# Reading a nanobody interface, one mutation at a time

Our target was an XRE family transcriptional regulator from Sphingobacterium.

Target sequence, possibly a single domain: MNEKHDKKTDINLKKLEDALKNIKARFQSNEIKHMKEIATPSFYVNGLYKAMSMGYNTFITRFEHPEELTLKDILKLADISNTDADLIFKIAIENAKKEHEKYDISHLTEK

Starting nanobody, numbered sequentially rather than by an antibody scheme: DVQLQASGGGSVQAGGSLRLSCVASQNLPGDSHLGWYRQVPGSQRERVALIVNGIALYAGSVEGRFTISRDNAKNSIYLQMNNLKPEDSAVYYCRALASGIYWGQGTQVTVSS

Nothing here was measured at the bench: every structure and every effect on binding came from a model.

## Design 1: Arg95→Ser

We began in the binder's CDR3 loop, where Arg95 formed a salt bridge with the target's Asp79. The predicted verdict on serine was strongly destabilizing for binding, so the starting design stayed. The model could no longer place the binder with confidence. Serine is short and uncharged, and presumably could not reach the carboxylate that arginine had held.

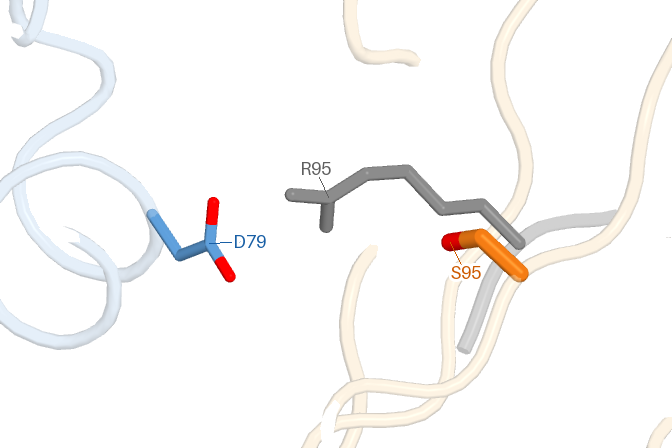
Arg95→Ser, with the old side chain in gray, the new one in orange and the target's Asp79 in blue. In every panel, a dashed line is a polar contact in that particular model; the discussion ignores those that don't recur across predictions.

## Design 2: Ala98→Tyr

Further along CDR3, Ala98 hydrogen-bonded through its backbone to the target's Lys72. In the model, the tyrosine variant seemed to bind about as strongly as the best design so far, and it was not kept. The backbone bond survived, which may explain the tolerance. Elsewhere, the binder's Asp31 lost its packing against target Ser53, and the binder's Asn53 its hydrogen bond to the backbone of target Lys50.

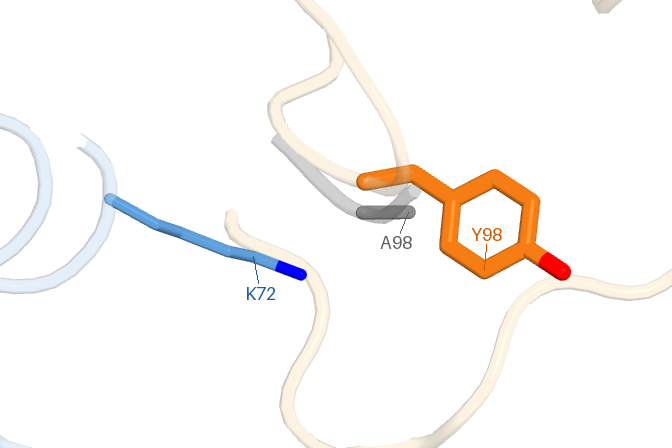
Ala98→Tyr beside the target's Lys72.

## Design 3: Ile55→Phe

In CDR2, Ile55 rested against the target's Ile11, Leu16 and Ala51. Phenylalanine probably left predicted binding about as tight as before, and isoleucine stayed. The ring kept those partners and added the target's Leu13. This greasy patch apparently accepted a larger hydrophobic group without rewarding it.

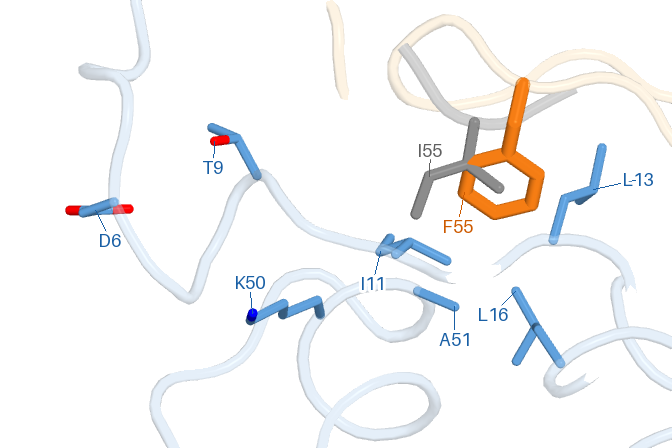
Ile55→Phe among target residues including Ile11, Leu13, Leu16 and Ala51.

## Design 4: Gly54→Glu/Leu97→Ser

Gly54 in CDR2 had no consistent partner, while Leu97 in CDR3 lay against the target's helical residues Lys72, Leu75 and Lys76. Put simply, the pair made the modelled binder stick less tightly, and it was dropped.

Glu54 found no lasting contact either, and Ser97 only grazed target Asp79. The binder shifted, losing its hydrogen bonds to target Lys50 and Lys72 and the packing of its own Asp31. Losing leucine's nonpolar bulk was a plausible cause, though the two mutations were not separated.

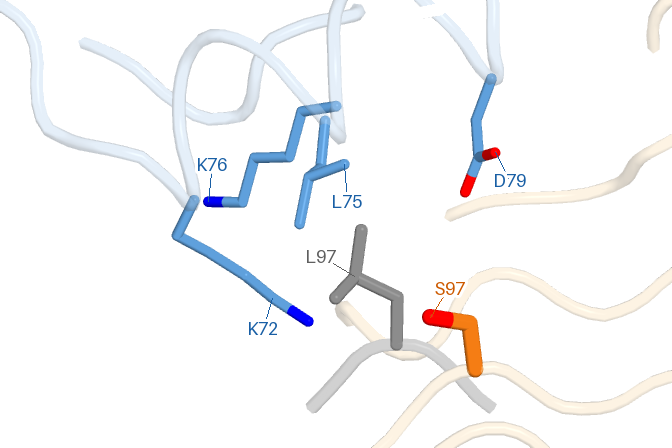
Leu97→Ser with the target's Lys72, Leu75, Lys76 and Asp79.

## Design 5: Leu97→Pro

Here the same leucine, lying on target Lys72, Leu75 and Lys76, was changed alone. The computed verdict was destabilizing, and leucine remained. Proline merely brushed target Asp79, the binder's Ala98 lost its backbone bond, and its Asp31 and Leu50 each lost some packing. Proline's compact ring likely covered too little of the helix and may also have constrained the loop.

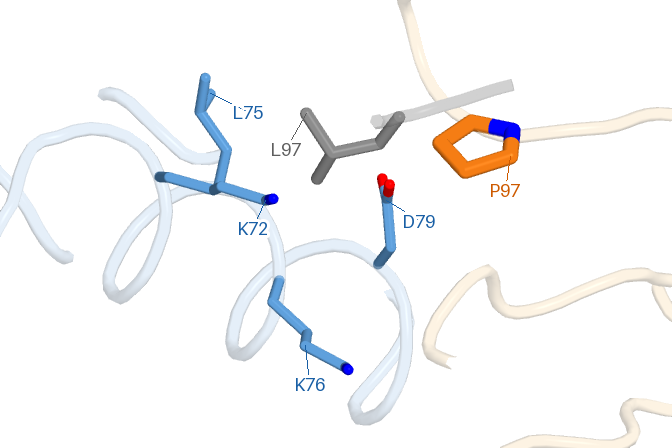
Leu97→Pro with the target's Lys72, Leu75, Lys76 and Asp79.

## Design 6: Leu50→Glu/Ala98→Gly

Leu50 in CDR2 sat against the target's Asp79 and Ile80, and Ala98 made the backbone bond to target Lys72. This variant seemed, by prediction, to bind far less strongly than the best design so far, and was discarded. No reliable bound arrangement emerged. Glutamate may have been repelled by Asp79, and glycine may have loosened CDR3, but we could not apportion the blame.

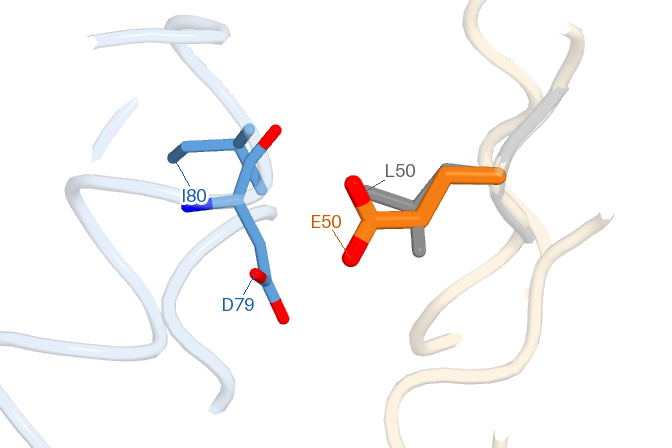
Leu50→Glu laid onto the earlier design's pose, beside the target's Asp79 and Ile80.

## Design 7: Leu50→Phe/Leu97→Val

Two binder leucines changed together: Leu50, on target Asp79 and Ile80, and Leu97, on target Lys72, Leu75 and Lys76. Going by the model, this probably left binding much weaker, and both leucines stayed.

Phe50 kept its predecessor's partners, but Val97 only skimmed Asp79. The binder's Leu57 traded target Ile80 for Glu17, while its Asp31 and Ala98 lost their contacts. Both replacements were hydrophobic, so size and shape apparently mattered too.

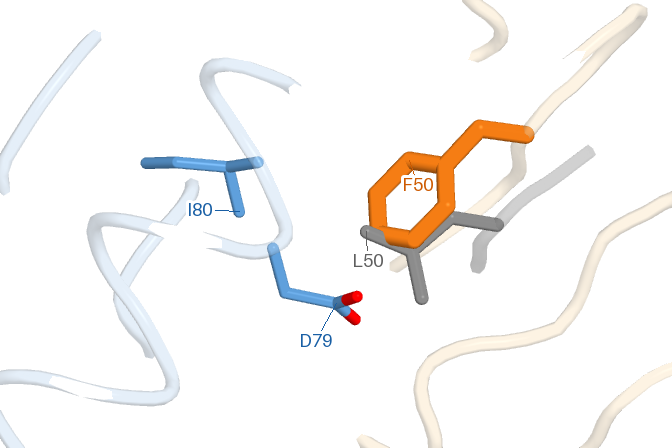
Leu50→Phe with the target's Asp79 and Ile80.

## Design 8: Val52→Leu/Ser99→Asn

Val52 in CDR2 lightly touched the target's Ala51, Ser53 and Ile80, and Ser99 in CDR3 just reached target Lys72. In short, the pair was predicted to loosen the binder's hold, and neither was retained. Leu52 settled against Ala51 and Ile80, Asn99 had no regular partner, and the binder's Asp31 lost its packing on Ser53. These mixed changes did not clearly explain the decline.

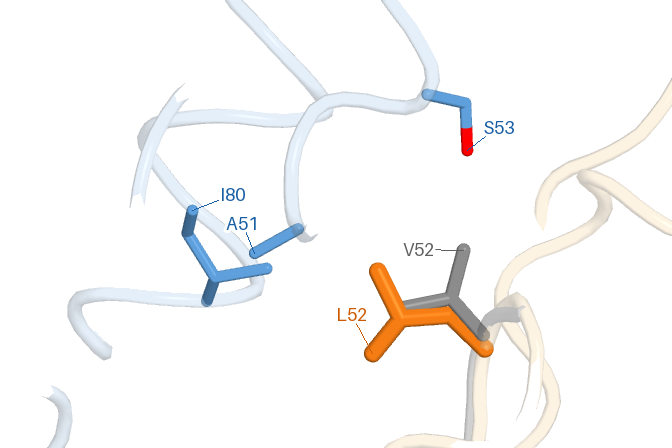
Val52→Leu with the target's Ala51, Ser53 and Ile80.

## Design 9: Leu97→Trp

We returned to the binder's Leu97 and its seat on target Lys72, Leu75 and Lys76. The predicted verdict on tryptophan was stabilizing, and this became the best design so far.

Trp97 kept those partners and extended to target Asp79. The binder's Leu57 gained target Leu16, although its Asp31 and Leu50 lost packing on Ser53 and Asp79, respectively. Lysines carry long hydrocarbon stems beneath their charges, so together with Leu75 they likely offered a good surface for a broad indole ring.

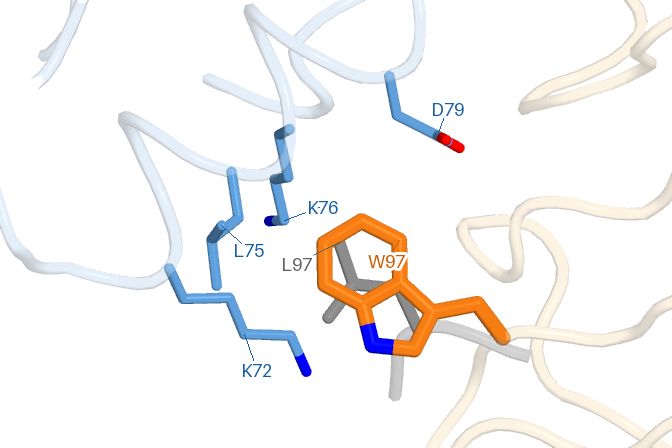
Leu97→Trp with the target's Lys72, Leu75, Lys76 and Asp79.

## Design 10: Leu57→Val/Trp97→Tyr

On this new background, Leu57 in CDR2 touched the target's Leu16, Leu20 and Ile80, while Trp97 covered its Lys72, Leu75, Lys76 and Asp79. The modelled variant appeared to bind less strongly than the best design so far and was set aside. Val57 contacted only target Glu17, and Tyr97 kept Leu75 and Asp79 but neither lysine. Each smaller side chain gave up nonpolar contact, and either could have been responsible.

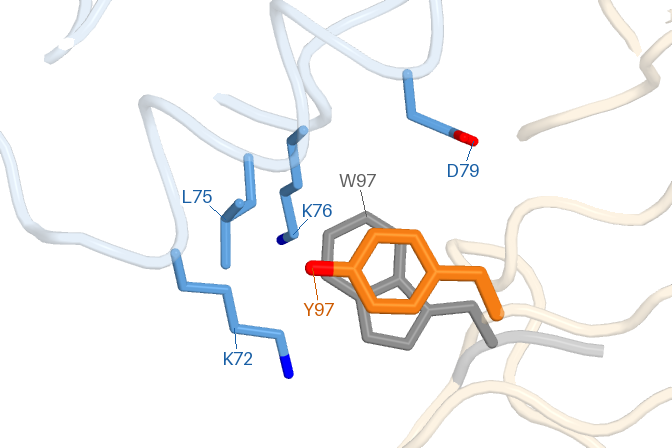
Trp97→Tyr with the target's Lys72, Leu75, Lys76 and Asp79.

## Design 11: Leu50→Arg

The binder's Leu50 now leaned on target Ile80. Arginine probably left the binder holding far less tightly, according to the prediction, and was rejected. The model found no trustworthy placement. Even with the target's acidic Asp79 nearby, a long, charged side chain seemed ill suited to a spot facing isoleucine.

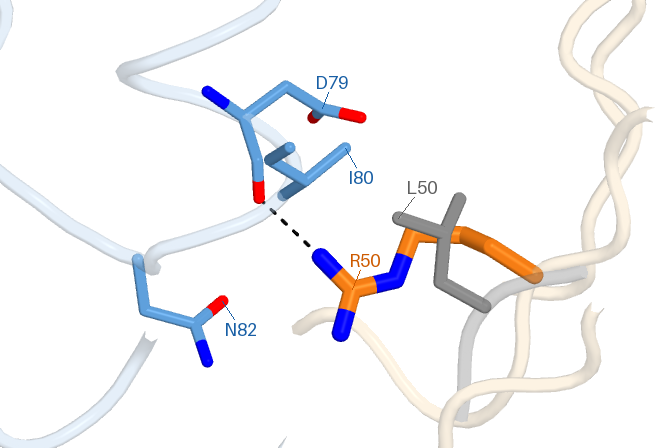
Leu50→Arg with the target's Asp79, Ile80 and Asn82.

## Design 12: Asp31→Glu/Tyr58→Gly

Asp31 in CDR1 by now only grazed target Ser53, and Tyr58 in CDR2 hardly reached target Glu17. Put simply, the pair made the binder stick more tightly in the model, and both mutations joined Trp97 in the best design so far.

Glu31 remained marginal, but Gly58 hydrogen-bonded through its backbone to Glu17. The binder's framework Glu63 also no longer sat close to that like-charged residue. Removing the ring may have let the backbone approach and eased the repulsion, although neither mutation was tested alone.

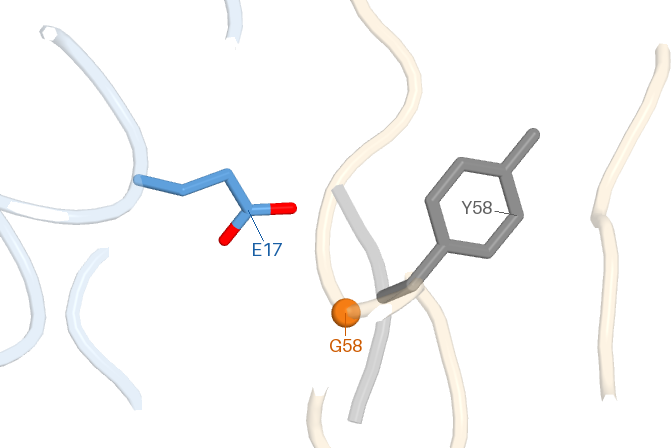
Tyr58→Gly beside the target's Glu17.

## Design 13: Ala56→His

Ala56 in CDR2 made only glancing contact with the target's Leu13 and Glu17. The computed verdict on histidine was destabilizing, so alanine stayed. His56 did press against Leu13, and the contacts alone did not account for the loss. Perhaps this part of the loop had little room for a larger side chain.

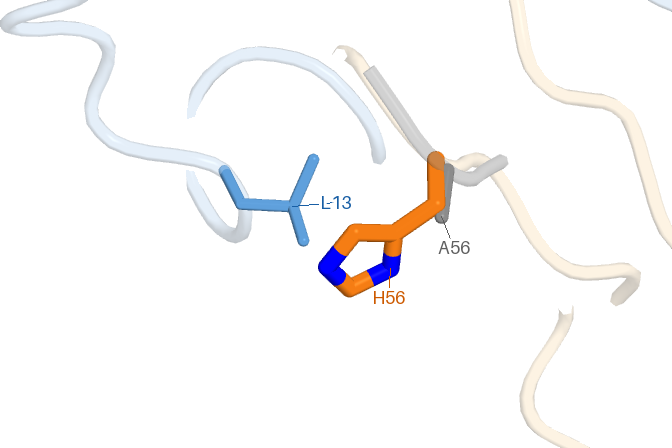
Ala56→His beside the target's Leu13.

## Design 14: Ile55→Asp

Next door, the binder's Ile55 now nestled against target Ile11, Lys50 and Ala51. The aspartate variant seemed to bind far more weakly in the model than the best design so far, and was dropped. Its position on the target became uncertain. Since phenylalanine had been tolerated here, the likely problem was burying a charge against a largely nonpolar patch.

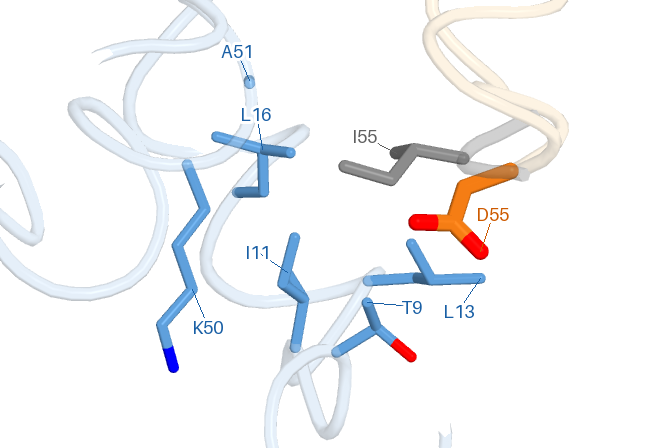
Ile55→Asp among target residues including Ile11, Leu16, Lys50 and Ala51.

## Design 15: Val52→Leu/Ala56→Glu

Both CDR2 residues made only faint contacts, Val52 with target Ala51, Ser53 and Ile80, and Ala56 with target Leu13 and Glu17. The pair probably left predicted binding far weaker and was not carried forward. There was no dependable complex to inspect. Glu56 might have repelled Glu17, but Leu52 had also appeared in an earlier losing pair and could have contributed.

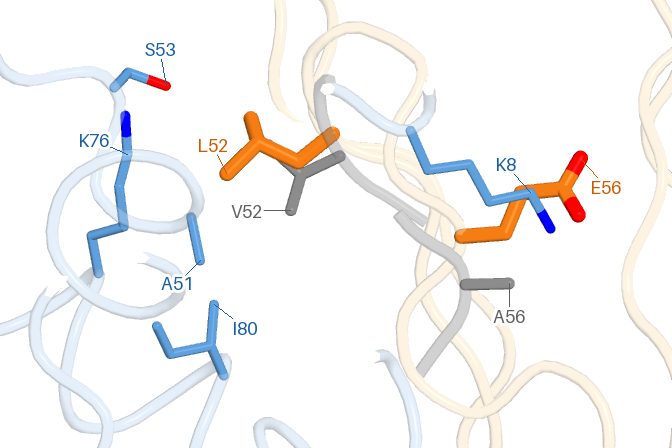
Val52→Leu/Ala56→Glu with target residues including Ala51, Ser53 and Ile80.

## Design 16: Arg95→Lys

Back in CDR3, Arg95 still held its salt bridge to target Asp79. Simply put, lysine was predicted to make the binder stick much less tightly, and arginine remained.

Yet the salt bridge persisted. The binder's Glu31, Tyr37 and Val52 even gained contacts with target Ser53, Asp79 and Ala51, respectively, while its His33 stopped packing against Asp79. That hardly explained so large a loss. Arginine's flat guanidinium group may have offered a geometry that lysine's amine could not match.

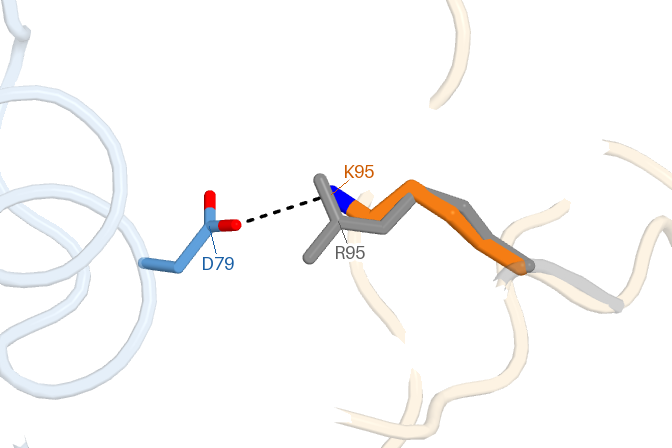
Arg95→Lys beside the target's Asp79, with the old binder laid onto the new pose.

## Design 17: Ala56→Arg/Gly58→Ala

In CDR2, Ala56 brushed target Leu13 and Glu17, and Gly58 made its backbone bond to Glu17. The model's verdict on the pair was destabilizing, and neither was adopted. Arg56 still scarcely reached those residues and Ala58 kept the bond, but the binder's Leu57, between them, lost target Ile80. Added bulk on either side may have nudged that leucine out of place.

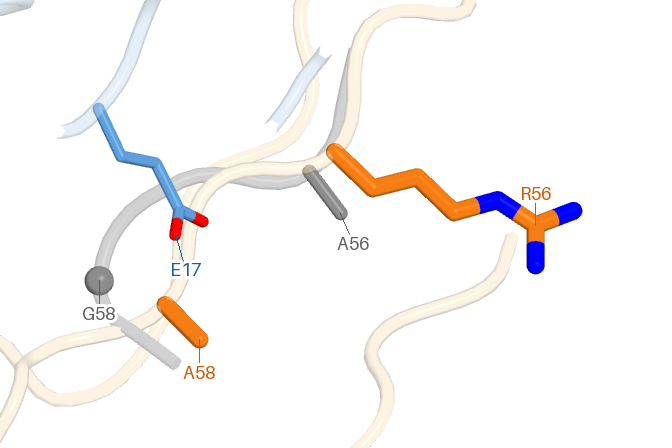
Ala56→Arg/Gly58→Ala beside the target's Glu17.

## Design 18: Arg95→Tyr

Here the binder's Arg95, the salt-bridge partner of target Asp79, became an aromatic residue. By prediction, the variant seemed to bind less strongly than the best design so far, so arginine stayed. Tyr95 lay against Asp79 and hydrogen-bonded to it, perhaps partly replacing the salt bridge. The setback was milder than with serine or lysine, suggesting that reach and shape mattered beyond charge alone.

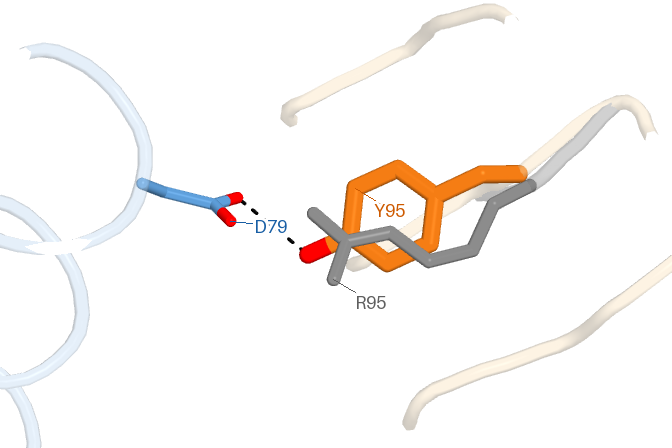
Arg95→Tyr beside the target's Asp79.

## Asp31→Glu/Tyr58→Gly/Leu97→Trp together

The overall best was design 12, which carried these three mutations. Its interface was modelled with confidence, and its predicted binding was far better than that of the starting nanobody.

Final sequence: DVQLQASGGGSVQAGGSLRLSCVASQNLPGESHLGWYRQVPGSQRERVALIVNGIALGAGSVEGRFTISRDNAKNSIYLQMNNLKPEDSAVYYCRAWASGIYWGQGTQVTVSS

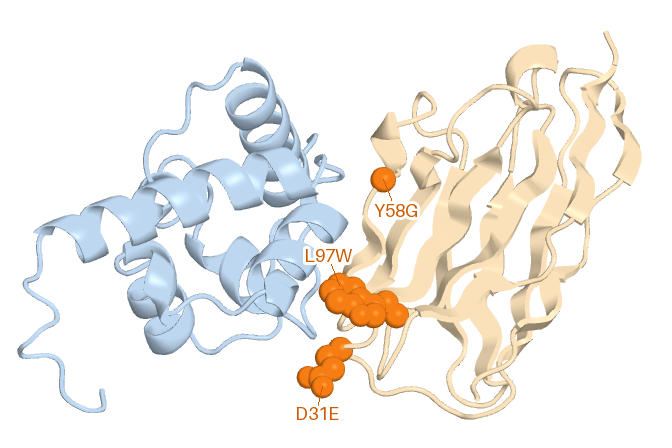
The whole final complex, with the target in pale blue, the binder in pale orange and the side chains that differ from the start as orange spheres.

So what did this target want from a binder? In CDR3, the predictions favored arginine at position 95 to meet target Asp79, and tryptophan at 97 to cover the helix from Lys72 to Asp79. In CDR2, they favored hydrophobic side chains: leucine at 50 against target Ile80, isoleucine or phenylalanine at 55 against Ile11 and Ala51, and probably leucine at 57 against Leu16, Leu20 and Ile80. Glycine at 58, bonded to target Glu17, was favored in combination with glutamate at 31.

The binder's His33, Arg47 and Asn53 supplied further hydrogen bonds, the first two around target Asp79 and the last to target Lys50 and Ser53, but they were never varied.

The predictions argued against charged residues at binder positions 50 and 55, small residues or proline at 97, and enlarging Ala56. They also disfavored every replacement tried for Arg95, even the lysine that preserved its charge and its salt bridge.